# Swapping side chains on a minibinder against an Hsp90 activator homologue

The binder covered a patch of helices, strands and loops where aromatic, aliphatic and proline side chains lay alongside glutamates and lysines. This surface belonged to an Activator of Hsp90 ATPase homologue 1/2-like C-terminal domain-containing protein from the Bacteroidota/Chlorobiota group.

Target sequence, possibly one domain of the full protein: MQTNTNFEIVSIRDVHASIEYVFKAWSDPFHLRNWWGPKGFTNSFHDFDFRPGGRWSFVMHGPEGGNYVNESIFLEITEPTLISFDHVSPPLFRIVARFEALTPSSTRILFTMIFNSAAEKEKLMGIVPEKNEENFDRLEAELAKMKM

Starting sequence of the 94-residue minibinder: MSDYSVLLTRREKIKYLILAALEFGDSPKYEERVKRFLHEHFGVSPEEFEEAYKEAKEEFEEFAKSKKGKEPVEKFLRDNFFLYMYLVWLISAQ

Computed backbone of the complex, before any changes:
Amino acid sequence: MQTNTNFEIVSIRDVHASIEYVFKAWSDPFHLRNWWGPKGFTNSFHDFDFRPGGRWSFVMHGPEGGNYVNESIFLEITEPTLISFDHVSPPLFRIVARFEALTPSSTRILFTMIFNSAAEKEKLMGIVPEKNEENFDRLEAELAKMKM
Amino acid sequence: MSDYSVLLTRREKIKYLILAALEFGDSPKYEERVKRFLHEHFGVSPEEFEEAYKEAKEEFEEFAKSKKGKEPVEKFLRDNFFLYMYLVWLISAQ
């Protein structure tokens, strides 16, 4: 997939958790499966090979029905600052998650979704930022449980 | 729970996806891609698709005319975000 800034939607959230906890929430499927997706989505993980070139396979269950097979391939992983992967089942897109320690107990998350055209991005701008905020809320709830 | 799900029939869901495709589709042959998607993921036969498509076409002018006309379809898509992303991928110019 060719990257182009005109094809990107960027969402940013500062969370009250260390960068190590944030990275673990993403890298440990026991945590990731609890929070991945916007409000009302659940997940059934099949494969989670967390390494460059590793496969991540799961079914995402929508709140109004629908069971969506998701296949992804990890691209770059640099602990604790970077996780990127291609969604290789339809729809096709790339995610790049970057993490910046703001303090020992707080982290900035830069979550970039990369689409295939400006037309695709433009259609998604009306909903994707809102759904990413819902996903971040679920991540924050998971992080709070991890710190207990 | 504050969200009160609108109960939609199978036909209404199919029509809502077609209405969205009619409004926002800008890829050649998006109709065939949507038809195949509906067949593969929802078991929609060619005959059922043609019936739903005809109904959606009849409803399209009222749907497209105003924000109020679009609200039920927009709510359905917001409630089914991954389905919406898939639809956008199917109907967009590459």
């Amino acid at each position: 997939m060719q990257t182009n800034t005109n094809f990107e939607i960027v969402s940013i959230r500062d969370v009250h958790a260390s960068i190590e906890y944030v990275f673990k929430a993403w890298s440990d499927p026991f945590h990731l499966r609890n929070w991945w997706g916007p409000k009302g989505f659940t997940n059934s993980f099949h494969d989670f090979d967390f390494r460059p070139g590793g496969r991540w396979s799961f079914v995402m269950h929508g709140p109004e029905g629908g069971n969506y097979v998701n296949e992804s391939i990890f691209l770059e992983i640099t602990e604790p600052t970077l996780i990127s992967f291609d969604h290789v089942s339809p729809p096709l897109f790339r995610i790049v998650a970057r993490f910046e320690a703001l303090t020992p107990s707080s982290t900035r998350i830069l979550f970039t979704m990369i689409f295939n055209s400006a037309a695709e991005k433009e259609k998604l701008m009306g909903i994707v930022p809102e759904k990413n905020e819902e996903n971040f809320d679920r991540l924050e709830a998971e992080l709070a449980k991890m710190k207990m | 729970m504050s969200d009160y799900s609108v109960l939609l029939t199978r036909r209404e869901k199919i029509k809502y996806l077609i209405l969205a495709a009619l409004e926002f589709g800008d890829s050649p042959k998006y109709e065939e891609r949507v038809k195949r998607f509906l067949h593969e993921h929802f078991g929609v036969s060619p005959e059922e698709f043609e019936e739903a498509y005809k109904e959606a076409k009849e409803e399209f002018e009222e749907f497209a005319k105003s924000k109020k006309g679009k609200e039920p379809v927009e709510k359905f898509l917001r409630d089914n975000f991954f389905l919406y992303m898939y639809l956008v991928w199917l109907i967009s110019a590459q």

All structures, and every verdict on binding, came from computation rather than measurement.

The binder made most of its contacts through helix 5, with others from helices 1 and 4 and from loops. Each step applied one or two swaps to the parent sequence, meaning the best design so far, and was judged against it.

## 1. L77F and F81I

Binder L77, in helix 4, only grazed target I127, while binder F81, in helix 5, lay against target P38, F41, V128 and K131. The predicted effect of L77F with F81I was about neutral for binding, and the parent sequence stayed unchanged.

The new F77 still only brushed target I127. The smaller I81 met target F41, I127 and K131, and neighboring binder F82 lost target N70, H87 and P91. Keeping both positions hydrophobic may have made the pair tolerable, though the contacts did not explain why these losses cost so little.

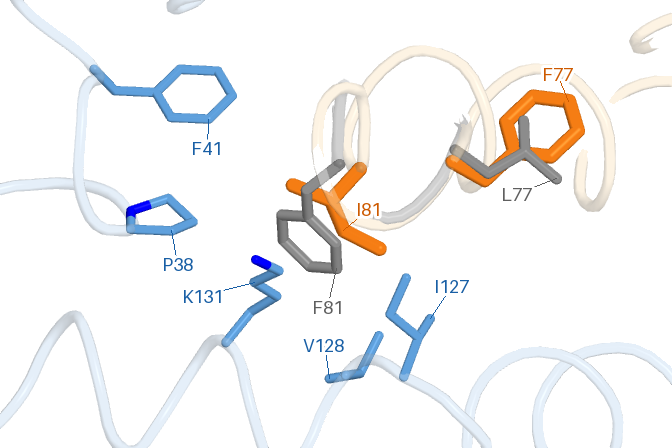
Binder swaps F81I and L77F, with old side chains in gray, new ones in orange, and target P38, F41, I127, V128 and K131 in blue. The close-ups each come from a single predicted structure, whose polar contacts are dashed; some don't hold up in repeat predictions, and the text doesn't count them.

## 2. D79N and M85E

Binder D79, in helix 4, had marginal contact with target P63, whereas binder M85, in helix 5, nestled against target F93, M113 and F115. The computed call for D79N with M85E was that binding went sharply down, and both were dropped.

The variant could not be placed reliably on the target. Burying a glutamate's charge among hydrophobic side chains was a plausible cause, but neither swap was tested alone.

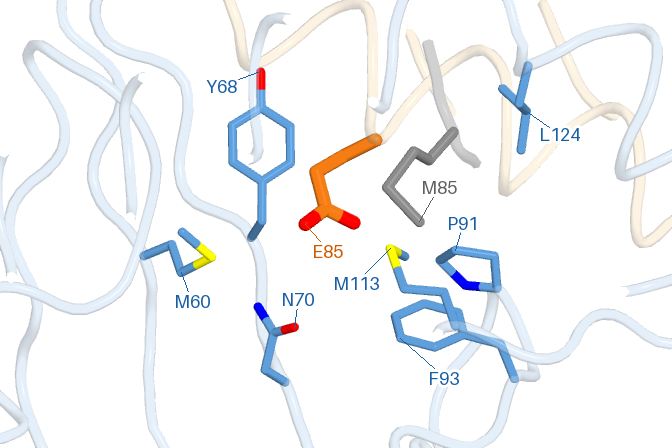
Binder swap M85E, with target residues including F93, M113 and L124.

## 3. N80S

Binder N80, in the loop between helices 4 and 5, rested against target E64. There was reason to expect that N80S made binding much weaker, so the asparagine stayed.

Serine still touched target E64, and binder F76 now did too. These contacts offered no clear explanation. Asparagine may have supported a loop shape that positioned helix 5.

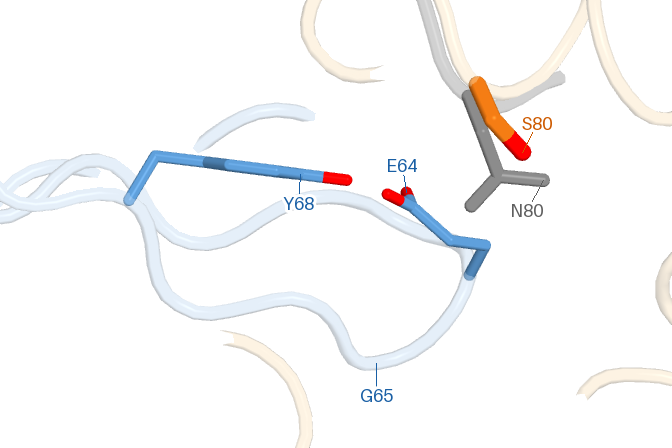
Binder swap N80S, with target E64, G65 and Y68.

## 4. R78L and V88F

Binder R78, in helix 4, formed a salt bridge with target E130, lay along I127, and hydrogen-bonded to the G126 backbone and, through its own backbone, to K131. Binder V88, in helix 5, sat against target E120, K123 and L124. As far as predicted binding went, R78L with V88F was highly detrimental, and the pair was discarded.

No dependable model of the complex emerged. Leucine could not supply arginine's charge, and phenylalanine may have crowded the target helix. Either or both could have been responsible.

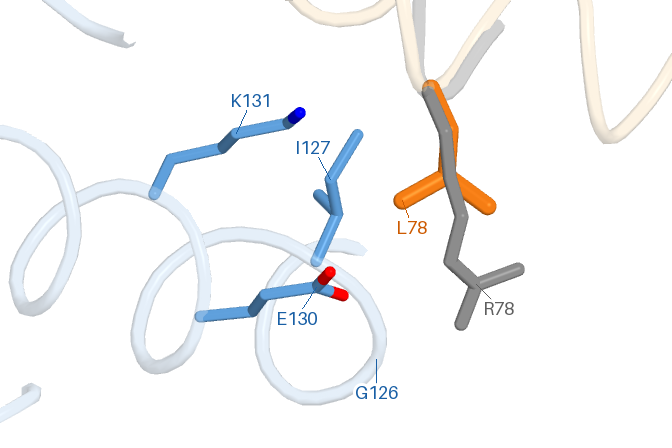
Binder swap R78L, with target G126, I127, E130 and K131.

## 5. F24H

Binder F24, in helix 1, leaned on target K123. With F24H, the design ended up binding worse in the prediction, and the swap was not kept.

Histidine scarcely reached the lysine, and binder D26 lost its salt bridge to it. Lysine has a long hydrocarbon stem beneath its charged tip, which probably suited the larger, less polar phenylalanine ring.

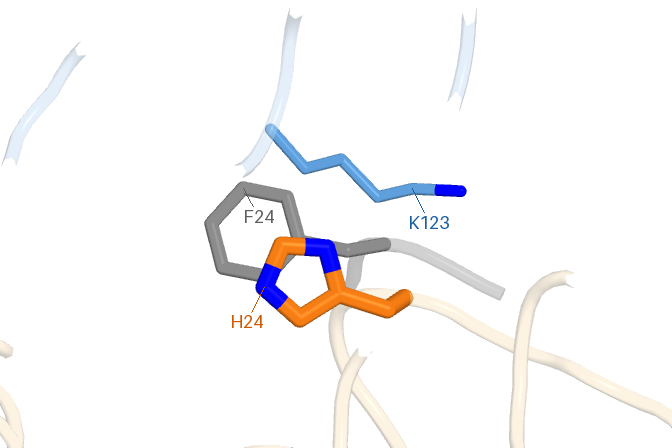
Binder swap F24H, with target K123.

## 6. R78M and L83Y

Binder R78 engaged target G126, I127, E130 and K131, and binder L83, in helix 5, touched target Y68. The modelled effect of R78M with L83Y was strongly unfavorable for binding, so the parent sequence stood.

The binder's position became too uncertain to read contacts from. Methionine, like leucine earlier, could not form the salt bridge to target E130. That shared loss was suggestive, but the bulkier tyrosine could also have done the damage.

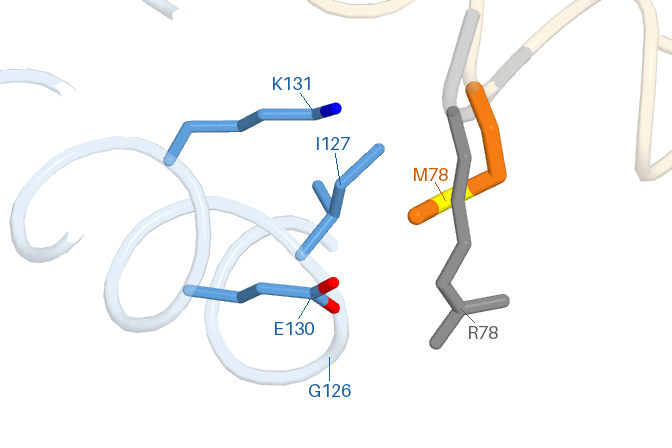
Binder swap R78M, with target G126, I127, E130 and K131.

## 7. N80Y and L83I

Binder N80 and L83 contacted target E64 and Y68, respectively. For N80Y with L83I, the call was that predicted binding fell steeply, and neither was carried forward.

There was no trustworthy arrangement to inspect. Tyrosine may have disturbed the loop, as suspected for serine, while isoleucine, which branches close to the backbone, may have fitted the helix less well. Their contributions could not be separated.

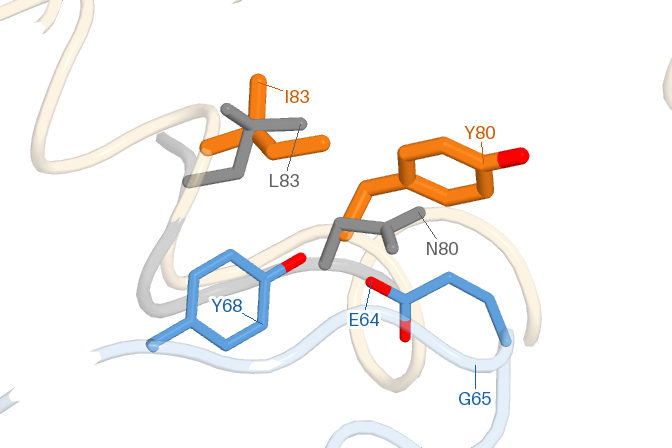
Binder swaps N80Y and L83I, with target E64, G65 and Y68.

## 8. F24D

The ring of binder F24 lay against target K123, which also paired with binder D26. The calculations gave reason to expect far weaker binding from F24D, and phenylalanine remained.

Aspartate touched target K123 and formed a salt bridge with it, but binder D26 lost its own bridge and binder S92 lost its hydrogen bond to that lysine. The new charge apparently displaced existing partners. As with histidine, giving up the hydrophobic ring probably cost something too.

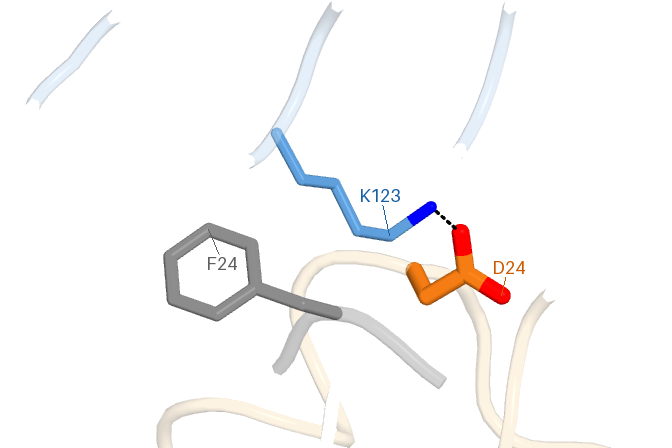
Binder swap F24D, with target K123.

## 9. V88Y

Binder V88 fitted against E120, K123 and L124 on a target helix. Where binding the target was concerned, V88Y was predicted to be severely detrimental, and it was set aside.

The modelling found no convincing placement for this variant. Because the swap came alone, it implicated position 88 directly. Too little room for an aromatic ring would account for this result and fit the earlier one involving phenylalanine.

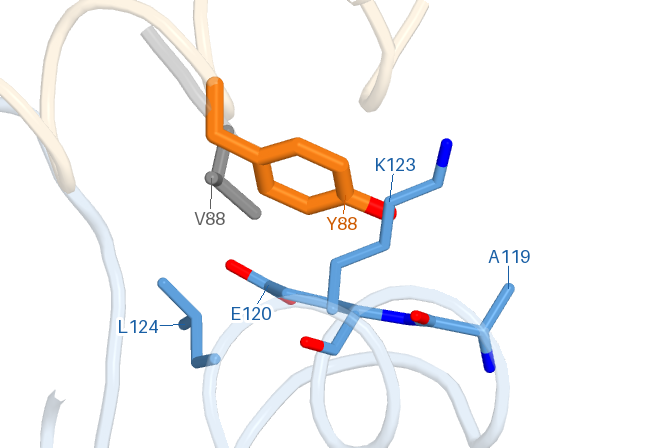
Binder swap V88Y, with target A119, E120, K123 and L124.

## 10. S92T

Binder S92, at the end of helix 5, touched target E120 and hydrogen-bonded to target K123. As for S92T, the binder ended up with better predicted binding, and this variant became the parent sequence.

Threonine lay against target A119 and E120 and gave up the hydrogen bond. Binder E23 replaced D26 as the salt-bridge partner of target K123, binder W89 gained target E120, and binder F82 lost target F41 and M60. The added methyl group may have improved the fit at this edge, although the wider rearrangement could also have contributed.

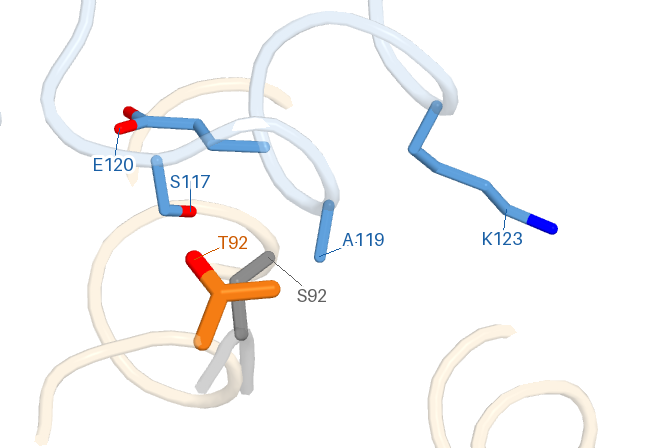
Binder swap S92T, with target S117, A119, E120 and K123.

## 11. E23K

Binder E23, in helix 1, now held the salt bridge with target K123. The expected effect of E23K was very unfavorable for binding, so glutamate was retained.

The new lysine made no lasting contact with the target. Binder M85 picked up target M113 and binder T92 picked up target K123, evidently without compensating. Reversing the charge likely turned an attraction into a repulsion.

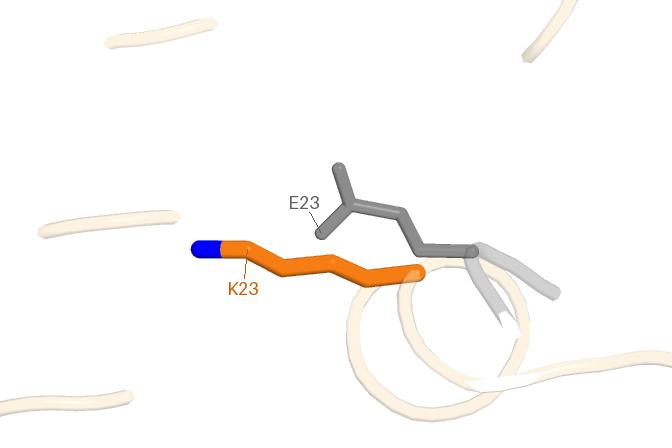
Binder swap E23K, with the old binder laid onto the new pose and no target residue near enough to be drawn.

## 12. Y86W and V88S

Binder Y86, in helix 5, covered target P90 and P91, while binder V88 met target E120, K123 and L124. The call on Y86W with V88S was that computed binding dropped a long way, and both were left behind.

Tryptophan kept the proline contacts, but serine lost target E120. Binder Y84, I91 and T92 gained contacts with target K123, while binder E23 lost its salt bridge and binder F82 lost target N70 and H87. Serine may have underfilled valine's place and let the helix shift, though tryptophan's bulk could also have moved it.

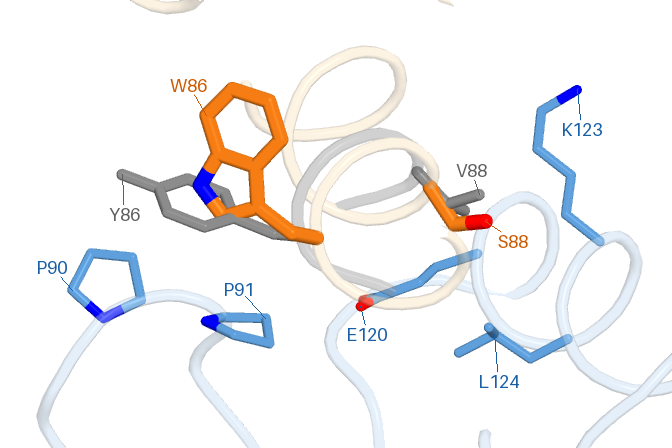
Binder swaps V88S and Y86W, with target P90, P91, E120, K123 and L124.

## 13. V88R

Binder V88 touched both the hydrophobic L124 and the charged E120 and K123 of the target. There were grounds to expect that V88R made binding far weaker, and valine stayed.

The complex could not be modelled with confidence. Arginine might in principle have paired with target E120, but it also brought length and positive charge near target K123. Taken together, the variants here suggested a need for a compact, nonpolar side chain.

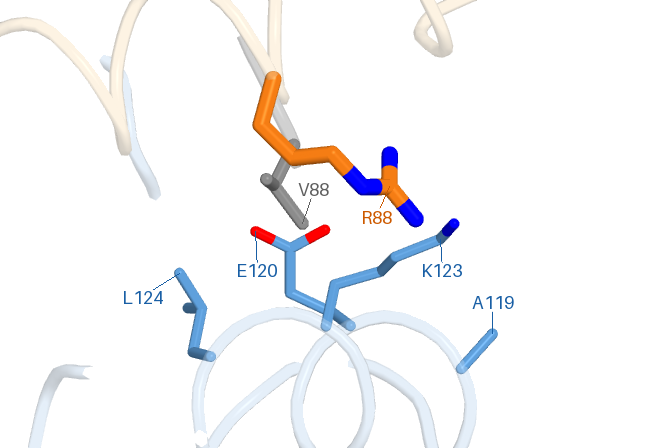
Binder swap V88R, with target A119, E120, K123 and L124.

## 14. N80R

Binder N80 sat against the negatively charged target E64. In terms of modelled binding, N80R was heavily detrimental, and the parent sequence was unchanged.

Arginine touched target E64 without forming a salt bridge, and the bridge between binder E23 and target K123 disappeared. With smaller and larger replacements both faring poorly, loop geometry seemed more important here than an opposite charge.

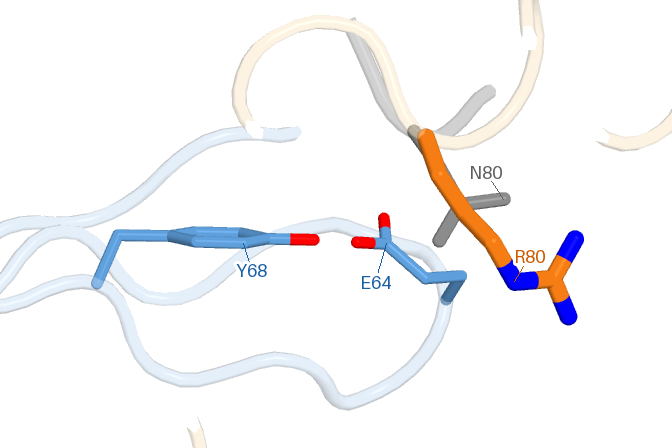
Binder swap N80R, with target E64 and Y68.

## 15. F82W and Y86I

In helix 5, binder F82 contacted target Y68, N70, H87 and P91, and binder Y86 lay over target P90 and P91. With F82W and Y86I, the design ended up binding better by prediction, and both entered the parent sequence.

Tryptophan kept target Y68, H87 and P91, lost N70, and added F41, M60 and F93. Isoleucine touched target Y68 and P91, while binder M85 traded target F93 for P91. The larger ring probably filled this hydrophobic region more fully, perhaps with room made by the smaller residue one helical turn away. Neither swap could be credited alone.

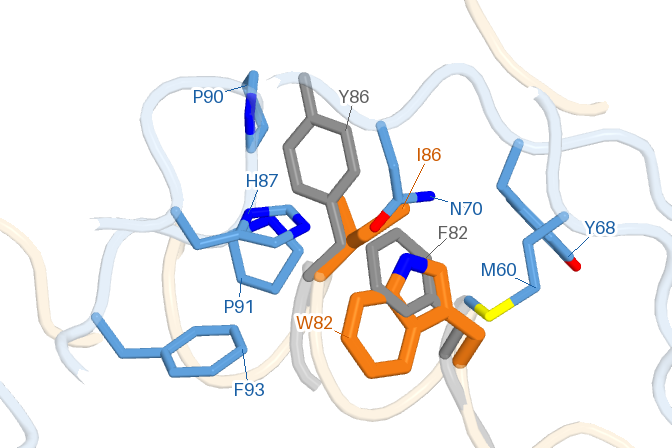
Binder swaps F82W and Y86I, with target M60, Y68, N70, H87, P90, P91 and F93.

## What the predictions favored

The best design carried F82W, Y86I and S92T. It had a confidently modelled interface and was predicted to bind far better than the starting design.

Final sequence: MSDYSVLLTRREKIKYLILAALEFGDSPKYEERVKRFLHEHFGVSPEEFEEAYKEAKEEFEEFAKSKKGKEPVEKFLRDNFWLYMILVWLITAQ

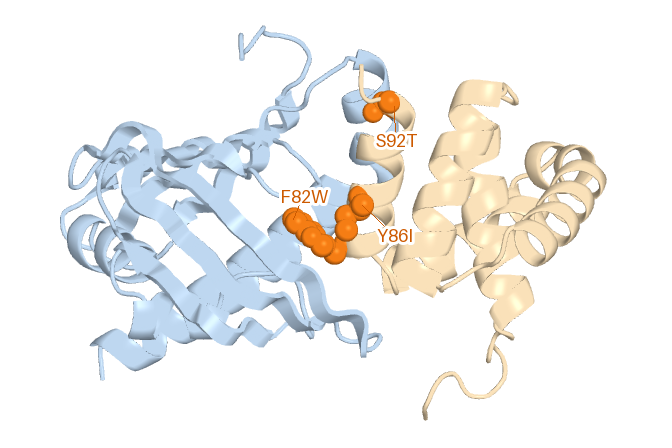
The whole final complex, with the target in pale blue, the binder in pale orange, and side chains that differ from the start as orange spheres.

The predictions favored a broad hydrophobic face on binder helix 5. Tryptophan at 82, paired with isoleucine at 86, covered the region around target Y68 and P91. Binder F81, L83, Y84, M85 and W89 completed that face, with isoleucine tolerated at 81 alongside L77F. Against the target helix bearing E120, compact branched side chains did best: valine at 88 and threonine at 92.

Around this core, the predictions favored an acidic binder E23 and a hydrophobic, aromatic F24 beside target K123, along with asparagine at binder position 80. They also supported keeping binder R78 opposite target E130 and a nonpolar residue at binder position 85, although both were changed only in paired swaps.

The changes to avoid, by these predictions, were bulky or charged residues at binder position 88 and possibly serine there, serine or arginine at 80, polar replacements at 24, and a positive charge at 23.